# Interface edits in an antibody Fv against a PTS EIIA type-2 domain-containing protein

The target was a PTS EIIA type-2 domain-containing protein from an Actinomycetes bacterium.

Target sequence, possibly a single domain: MLIYKDNIFIDPAINNRQELFDLFNKKLFKKGFVKKGFYRALIERERSYPTGLCVENINIALPHTNPDMVIRETVAVATVKSPVSFGKMGDPDSTIGVSIIFLLLIKNKKAKFYHNLLNKIKNSDILHKIYESDNSQALCLLLIKLLNT

Starting Fv, numbered sequentially along each chain: VH: EVQLQESGPSLVKPSQTLSLTCSVTGDSITNGFKSWIRKFPGNKLEYMGYIDDDGSTDYHPSLKSRISITRDTSKNQHYLQLSSVTTEDTATYYCANNGLQYWGEGTLVTVSA VL: DIVLTQSPATLSVTPGDSVSLSCRASQSLLDLLHWYQQKSHESPRLLIKYASNSLSGIPSRFSGSGSGTDFTLSINSVETEDFGMYFCQQSEDEPYTFGGGTKLEIK

Predicted starting complex, target first:
Amino acid sequence: MLIYKDNIFIDPAINNRQELFDLFNKKLFKKGFVKKGFYRALIERERSYPTGLCVENINIALPHTNPDMVIRETVAVATVKSPVSFGKMGDPDSTIGVSIIFLLLIKNKKAKFYHNLLNKIKNSDILHKIYESDNSQALCLLLIKLLNT
Amino acid sequence: EVQLQESGPSLVKPSQTLSLTCSVTGDSITNGFKSWIRKFPGNKLEYMGYIDDDGSTDYHPSLKSRISITRDTSKNQHYLQLSSVTTEDTATYYCANNGLQYWGEGTLVTVSA
Amino acid sequence: DIVLTQSPATLSVTPGDSVSLSCRASQSLLDLLHWYQQKSHESPRLLIKYASNSLSGIPSRFSGSGSGTDFTLSINSVETEDFGMYFCQQSEDEPYTFGGGTKLEIK
């Protein structure tokens, strides 16, 4: 899995999930990672299958789309000082304020990747290291290590 | 309070280059698109283009051969250059930040011999 | 280019009336449609993002609705300060485009 510094967003100038997904869409489409229509695919999937989750006292989200929207596989990450509201996984009528967003651009073996990612972030301080990072290059190297070991 | 202010000439001759500066003061807007928009006589708005934090640009196709948007992040400024102007470029020019949430006051530029 | 058609072009009302301004897109936008107000001698002011999200400080009498191709800005009980131009703008596809505007004027 290749991880790119330019797909890491530390406290971006956004106020809600639509602005965040719009930012992801514009940046990733321009760089050739996703097909046209990716914003719609993100919004509609997250509404139907919310990905908000509390892990080790940090709320995260794991938004993704159907694999056919993905041209190049990667994970993009945003961290935010002001939490962004997401629907709670397994309870779409509940919301949580999310501080770390992992945008998953996965074409193959999506369920295995997802399960492995969750196992790696449980029972560790990795989420706190990600949240506290103020350097996109350092965060990129951390994610490379996390996702490729 | 965030304030944007356009500065530059109010009168430009045909065939010259129009150069405008957008200055941001007050609380910082640190991320997002830095945009230029113009309003023609008759209330028609045109999104001219933007520059992003990573230096990538996007321009309206009709302007692509004549437009340049640049920035100086240390001065919290961004700039518009529009070359080979004609009387059809007479408009009020606005700068905007953060996806058109924050707008400057606008500056009327007249292109006339 | 995505064409945004606003109707009516002019809407004459008495303060206290409730009104709806229409914006129709030539292609589906989902919710990538935004509304602006521009009063005489002022800069445009963003009212509504993403079809229905009001910005902080916008009076509650303004609301947005719609998705896809048909969008509405509603003003419940128009006040004298609301007269001016209203524009919709799309951010679905480049180049981003504005509608032709609706002028809200006193009857």

All structures and binding changes were computational predictions, and none was checked by measurement.

## VH p.Asn98Tyr and VL p.Tyr50Leu

The variant combining VH p.Asn98Tyr and VL p.Tyr50Leu ranked far lower than the starting design. VH Asn98 had only grazed target Ala13, whereas VL Tyr50 had rested against target Gln18, Glu19 and Asp22, hydrogen-bonding to the last. Leucine cannot supply that bond, but the variant could not be placed reliably on the target, and neither edit could be singled out.

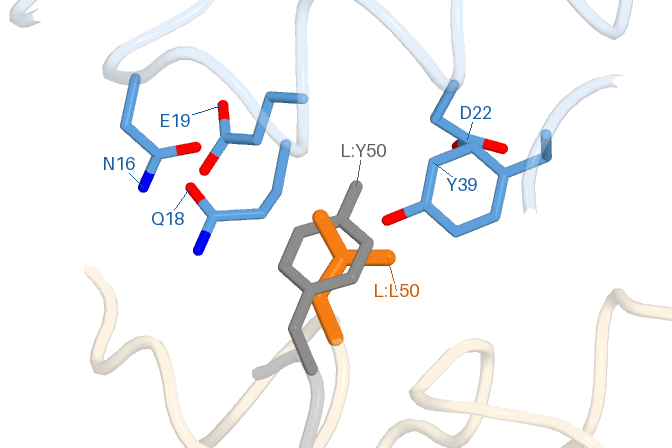
VL p.Tyr50Leu, with the old side chain in gray, the new in orange and target residues, including Gln18, Glu19 and Asp22, in blue. Dashes in these pictures mark polar contacts in a single prediction; only those that persist from model to model count as bonds in the text.

## VL p.Leu30Asn and VL p.Asn53Arg

Together, VL p.Leu30Asn and p.Asn53Arg were predicted to be severely damaging. VL Leu30 had lain against target Tyr39, Arg40 and Ile43, and VL Asn53 had hydrogen-bonded to target Gln18. No dependable complex emerged, so a mismatch between polar asparagine and leucine's largely nonpolar site remained only one possible explanation.

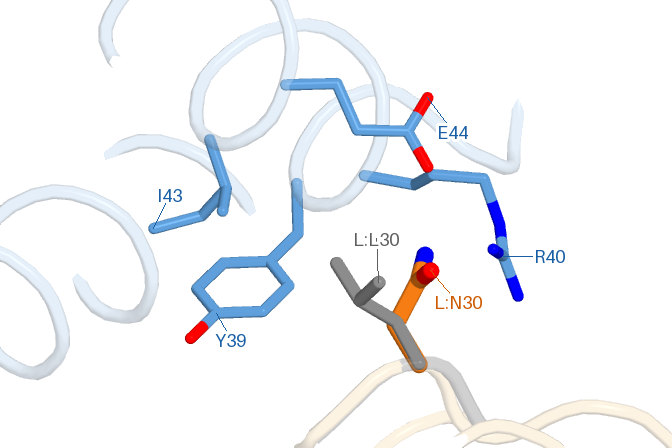
VL p.Leu30Asn, superimposed on the earlier pose, beside target Tyr39, Arg40 and Ile43.

## VL p.Leu30Phe

With VL p.Leu30Phe, the Fv was predicted to bind better. The new CDR-L1 ring kept leucine's contacts with target Tyr39, Arg40 and Ile43 and also reached Glu44. Broader packing plausibly outweighed the loss of a hydrogen bond between VL Ser28 and target Arg40. This became the best design so far.

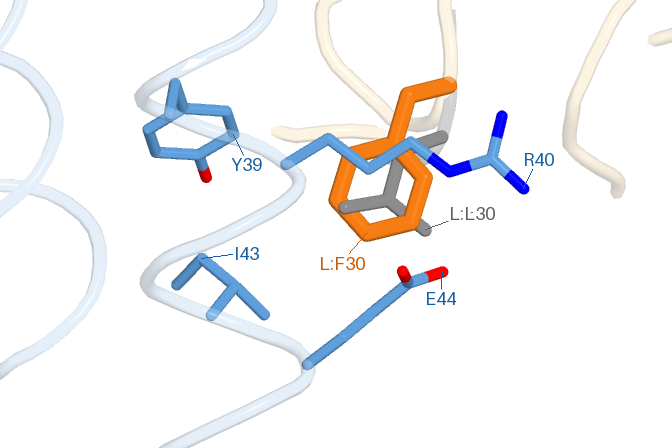
VL p.Leu30Phe with target Tyr39, Arg40, Ile43 and Glu44.

## VL p.Tyr50Ser

VL p.Tyr50Ser scored far below the best design so far. In CDR-L2, serine gave up tyrosine's packing against target Gln18, Glu19 and Asp22 and its hydrogen bond to Asp22, and merely brushed target Tyr39. New packing between VL Lys49 and target Glu19 did not compensate. A hydroxyl was apparently insufficient without the ring's reach and surface.

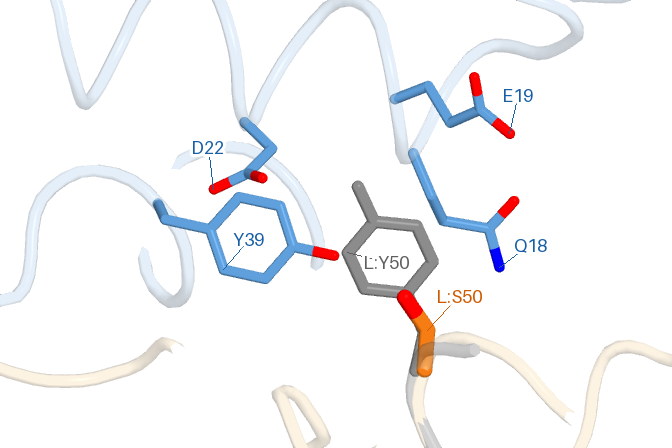
VL p.Tyr50Ser with target Gln18, Glu19, Asp22 and Tyr39.

## VH p.Asp52Met and VL p.Leu32Phe

Much worse binding was predicted for VH p.Asp52Met with VL p.Leu32Phe. In CDR-H2, methionine lay along target Lys27 and Lys30 but forfeited aspartate's salt bridge to Lys27, while VH Asp54 came close to the similarly charged target Asp6. VL Phe32 met target Tyr39, as leucine had. Poorer electrostatics seemed a likely cause, although the edits were not separated.

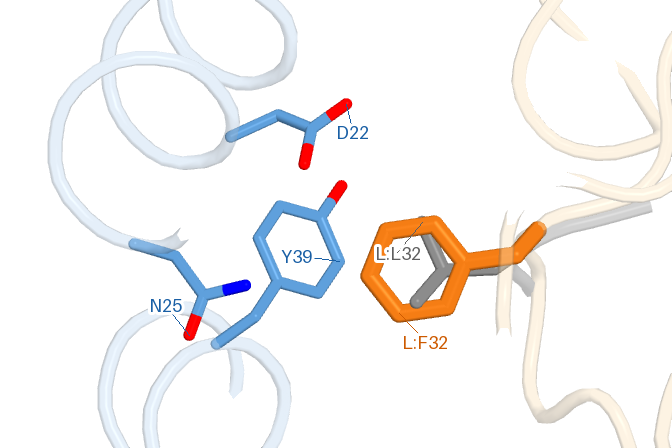
VL p.Leu32Phe with target Asp22, Asn25 and Tyr39.

## VL p.Phe30Ile

The VL p.Phe30Ile variant ranked far lower. Isoleucine retained contact with target Arg40 and Glu44 but lost Tyr39 and Ile43, and the hydrogen bonds from VL Asp31 and Asn53 to target Gln18 disappeared. Hydrophobicity alone thus seemed inadequate: a side chain branching near the backbone may fit this patch less well than leucine or phenylalanine.

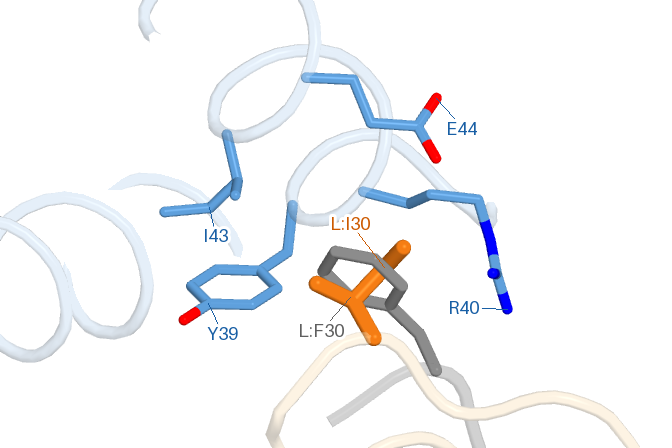
VL p.Phe30Ile with target Tyr39, Arg40, Ile43 and Glu44.

## VH p.Asp58Glu

VH p.Asp58Glu was predicted to be tolerated, ranking about level with the best design so far, and was not kept. In CDR-H2, the longer glutamate turned a marginal contact with target Lys30 into a salt bridge. The costs of shedding water and ordering flexible side chains may have cancelled the attraction.

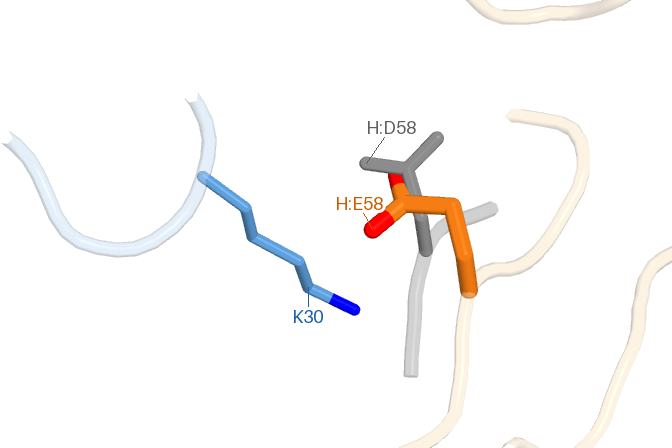
VH p.Asp58Glu with target Lys30.

## VH p.Asn31Arg and VH p.Ser56Asp

The pairing of VH p.Asn31Arg and p.Ser56Asp scored above the best design so far, and both edits were carried forward. In CDR-H1, asparagine had scarcely reached target Asp11, whereas arginine formed a salt bridge with it and a hydrogen bond to its backbone. VH Ser56 had skimmed target Lys30, and its replacement found no stable partner. Elsewhere, VH Asp54 gained a salt bridge to target Lys27, and VL Asp93 stopped packing against target Lys36. Arginine's length and charge offered the most direct explanation, but its contribution was not isolated.

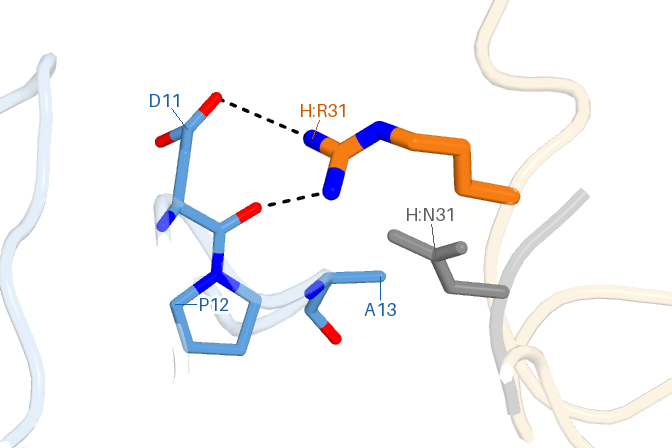
VH p.Asn31Arg with target Asp11, Pro12 and Ala13.

## VH p.Asp53Leu and VL p.Glu92Asp

Adding VH p.Asp53Leu and VL p.Glu92Asp was predicted to be advantageous, giving a new best design so far. VH Asp53 had lacked a persistent contact, while leucine lightly met the nonpolar target residues Phe9, Pro12 and Leu23. In CDR-L3, VL Asp92 preserved glutamate's salt bridge to target Lys36 and added a backbone hydrogen bond to it.

VH Arg31 also gained packing against target Pro12 and hydrogen bonds to the backbone of Pro12 and Ala13, although VH Thr57 lost its backbone hydrogen bond to target Lys30. The pair may have helped partly by seating neighbouring residues more closely.

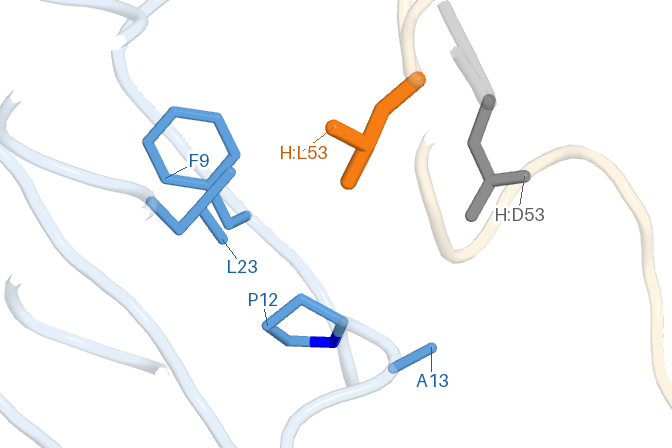
VH p.Asp53Leu with target Phe9, Pro12, Ala13 and Leu23.

## VL p.Asp31Asn

VL p.Asp31Asn ranked about the same and was not retained. Aspartate had hydrogen-bonded to target Gln18 and Tyr39 and leaned on Tyr39; asparagine made only glancing contact with either. Meanwhile, VH Asp54 gained packing against target Asp6. The contacts did not clearly explain why losing those bonds cost so little.

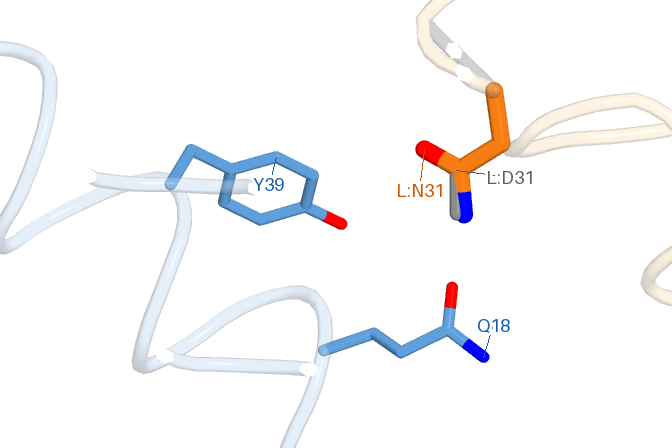
VL p.Asp31Asn with target Gln18 and Tyr39.

## VH p.Asp58Glu revisited

On the updated design, VH p.Asp58Glu again scored about level and was set aside. This time both aspartate and glutamate formed a salt bridge with target Lys30. VH Thr57 regained its backbone bond to that lysine, but VL Asp93 and Glu94 lost their salt bridges to target Lys36 and Lys30, respectively. Extra length seemed only to redistribute interactions.

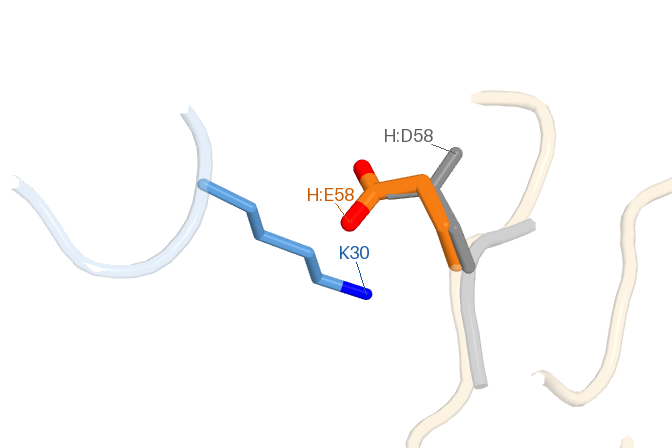
VH p.Asp58Glu beside target Lys30.

## VL p.Phe30Leu and VL p.Asp31Glu

A variant carrying VL p.Phe30Leu and p.Asp31Glu was predicted to bind far worse. Phenylalanine had covered target Tyr39, Arg40 and Ile43, but leucine held only Arg40. Glutamate lost aspartate's hydrogen bonds and just grazed target Gln18, and VH Phe33 ceased packing against target Leu23. Because leucine had covered more of this patch in the starting design, the longer neighbouring acid may have compounded the reversion.

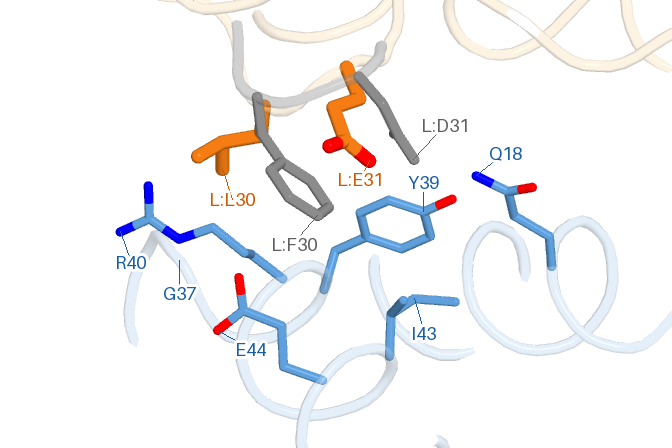
VL p.Phe30Leu and p.Asp31Glu with target Gln18, Tyr39, Arg40 and Ile43.

## VL p.Phe30His and VL p.Asn53Leu

VL p.Phe30His with p.Asn53Leu ranked lower than the best design so far. Histidine kept contact with target Arg40 but not Tyr39 or Ile43, perhaps because its ring is smaller and more polar. Leucine could not reproduce asparagine's hydrogen bond to target Gln18 and only brushed Asn16. VL Asp31 also lost its bond to target Gln18. Either edit could have been responsible.

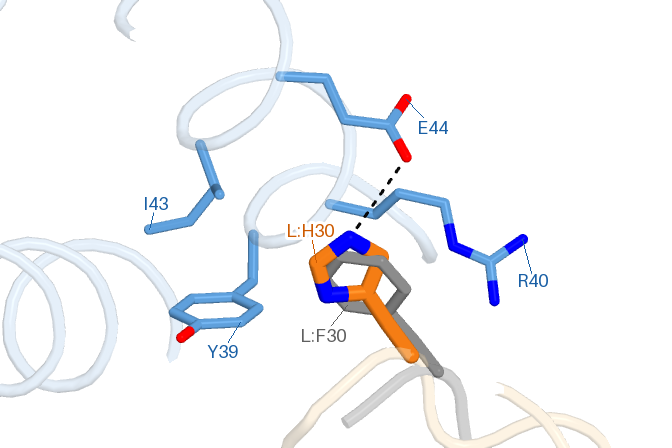
VL p.Phe30His with target Tyr39, Arg40 and Ile43.

## VH p.Arg31Leu and VL p.Glu94Arg

Combining VH p.Arg31Leu with VL p.Glu94Arg was predicted to be highly damaging, and no trustworthy binding arrangement was obtained. VH Arg31 had engaged target Asp11, Pro12 and Ala13, while VL Glu94 had formed a salt bridge with target Lys30. Removing the charge facing the target aspartate and reversing the one facing the lysine could each have contributed.

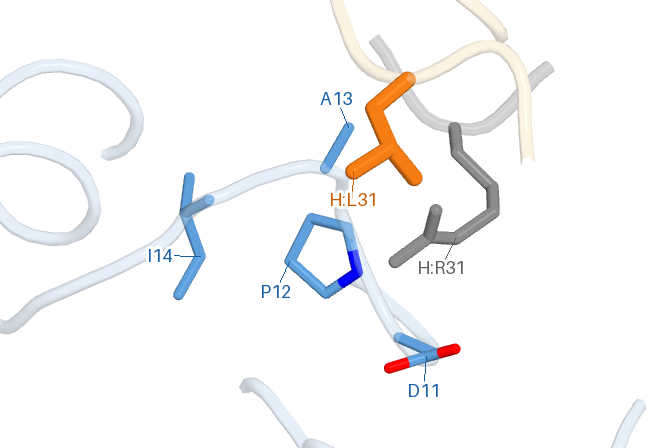
VH p.Arg31Leu, superimposed on the earlier pose, beside target Asp11, Pro12 and Ala13.

## VH p.Arg31Asp and VH p.Phe33Tyr

With VH p.Arg31Asp and p.Phe33Tyr, the variant scored far below the best design so far. Aspartate lost arginine's salt bridge and hydrogen bonds, retaining only packing against target Ala13. Tyrosine exchanged phenylalanine's packing against target Leu23 for faint contact with Leu23, Lys26 and Lys27. An acid probably suited the vicinity of target Asp11 poorly, though the added hydroxyl may also have interfered.

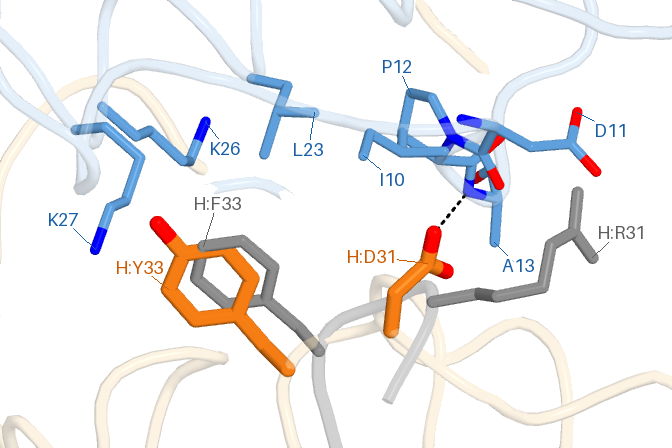
VH p.Arg31Asp and p.Phe33Tyr with target Asp11, Ala13, Leu23, Lys26 and Lys27.

## The resulting design and the target's preferences

The best design overall carried VH p.Asn31Arg, p.Asp53Leu and p.Ser56Asp with VL p.Leu30Phe and p.Glu92Asp. It ranked far higher than the starting Fv, and its interface was modelled with confidence.

Final sequence: VH: EVQLQESGPSLVKPSQTLSLTCSVTGDSITRGFKSWIRKFPGNKLEYMGYIDLDGDTDYHPSLKSRISITRDTSKNQHYLQLSSVTTEDTATYYCANNGLQYWGEGTLVTVSA VL: DIVLTQSPATLSVTPGDSVSLSCRASQSLFDLLHWYQQKSHESPRLLIKYASNSLSGIPSRFSGSGSGTDFTLSINSVETEDFGMYFCQQSDDEPYTFGGGTKLEIK

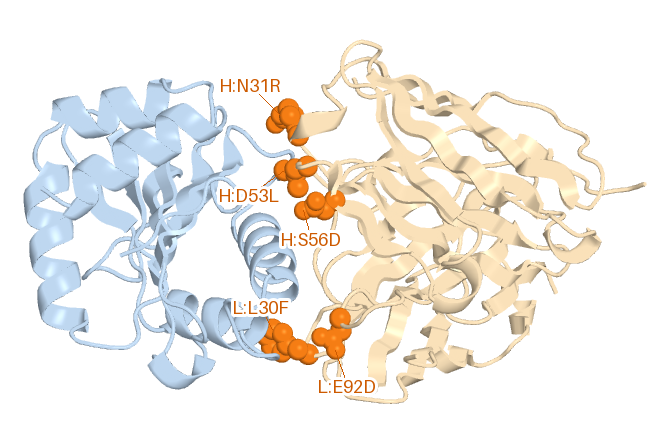
The final complex, with the target in pale blue, the binder in pale orange and side chains differing from the start as orange spheres.

The predictions most clearly favoured aromatic residues at two sites: VL Phe30 against target Tyr39, Arg40 and Ile43, and VL Tyr50 against target Gln18, Glu19 and Asp22. Nearby, VL Asp31 and Asn53 supplied hydrogen bonds to target Gln18, although asparagine was tolerated in place of the aspartate. Paired edits supported, less directly, a long basic side chain at VH 31 for the target's Asp11–Ala13 loop, and nonpolar residues at VH 33 and 53 near target Leu23.

The favoured design met the target's lysines with acids: VH Asp52, Asp54 and Asp56 at Lys27, VH Asp56 also at Lys31, VH Asp58 and VL Glu94 at Lys30, and VL Asp92 and Asp93 at Lys36. Lengthening the acid at VH 58 offered no predicted benefit. The predictions argued against smaller side chains at VL 30 and 50 and, on the evidence of paired edits alone, against removing or reversing the charges at VH 31, VH 52 and VL 94.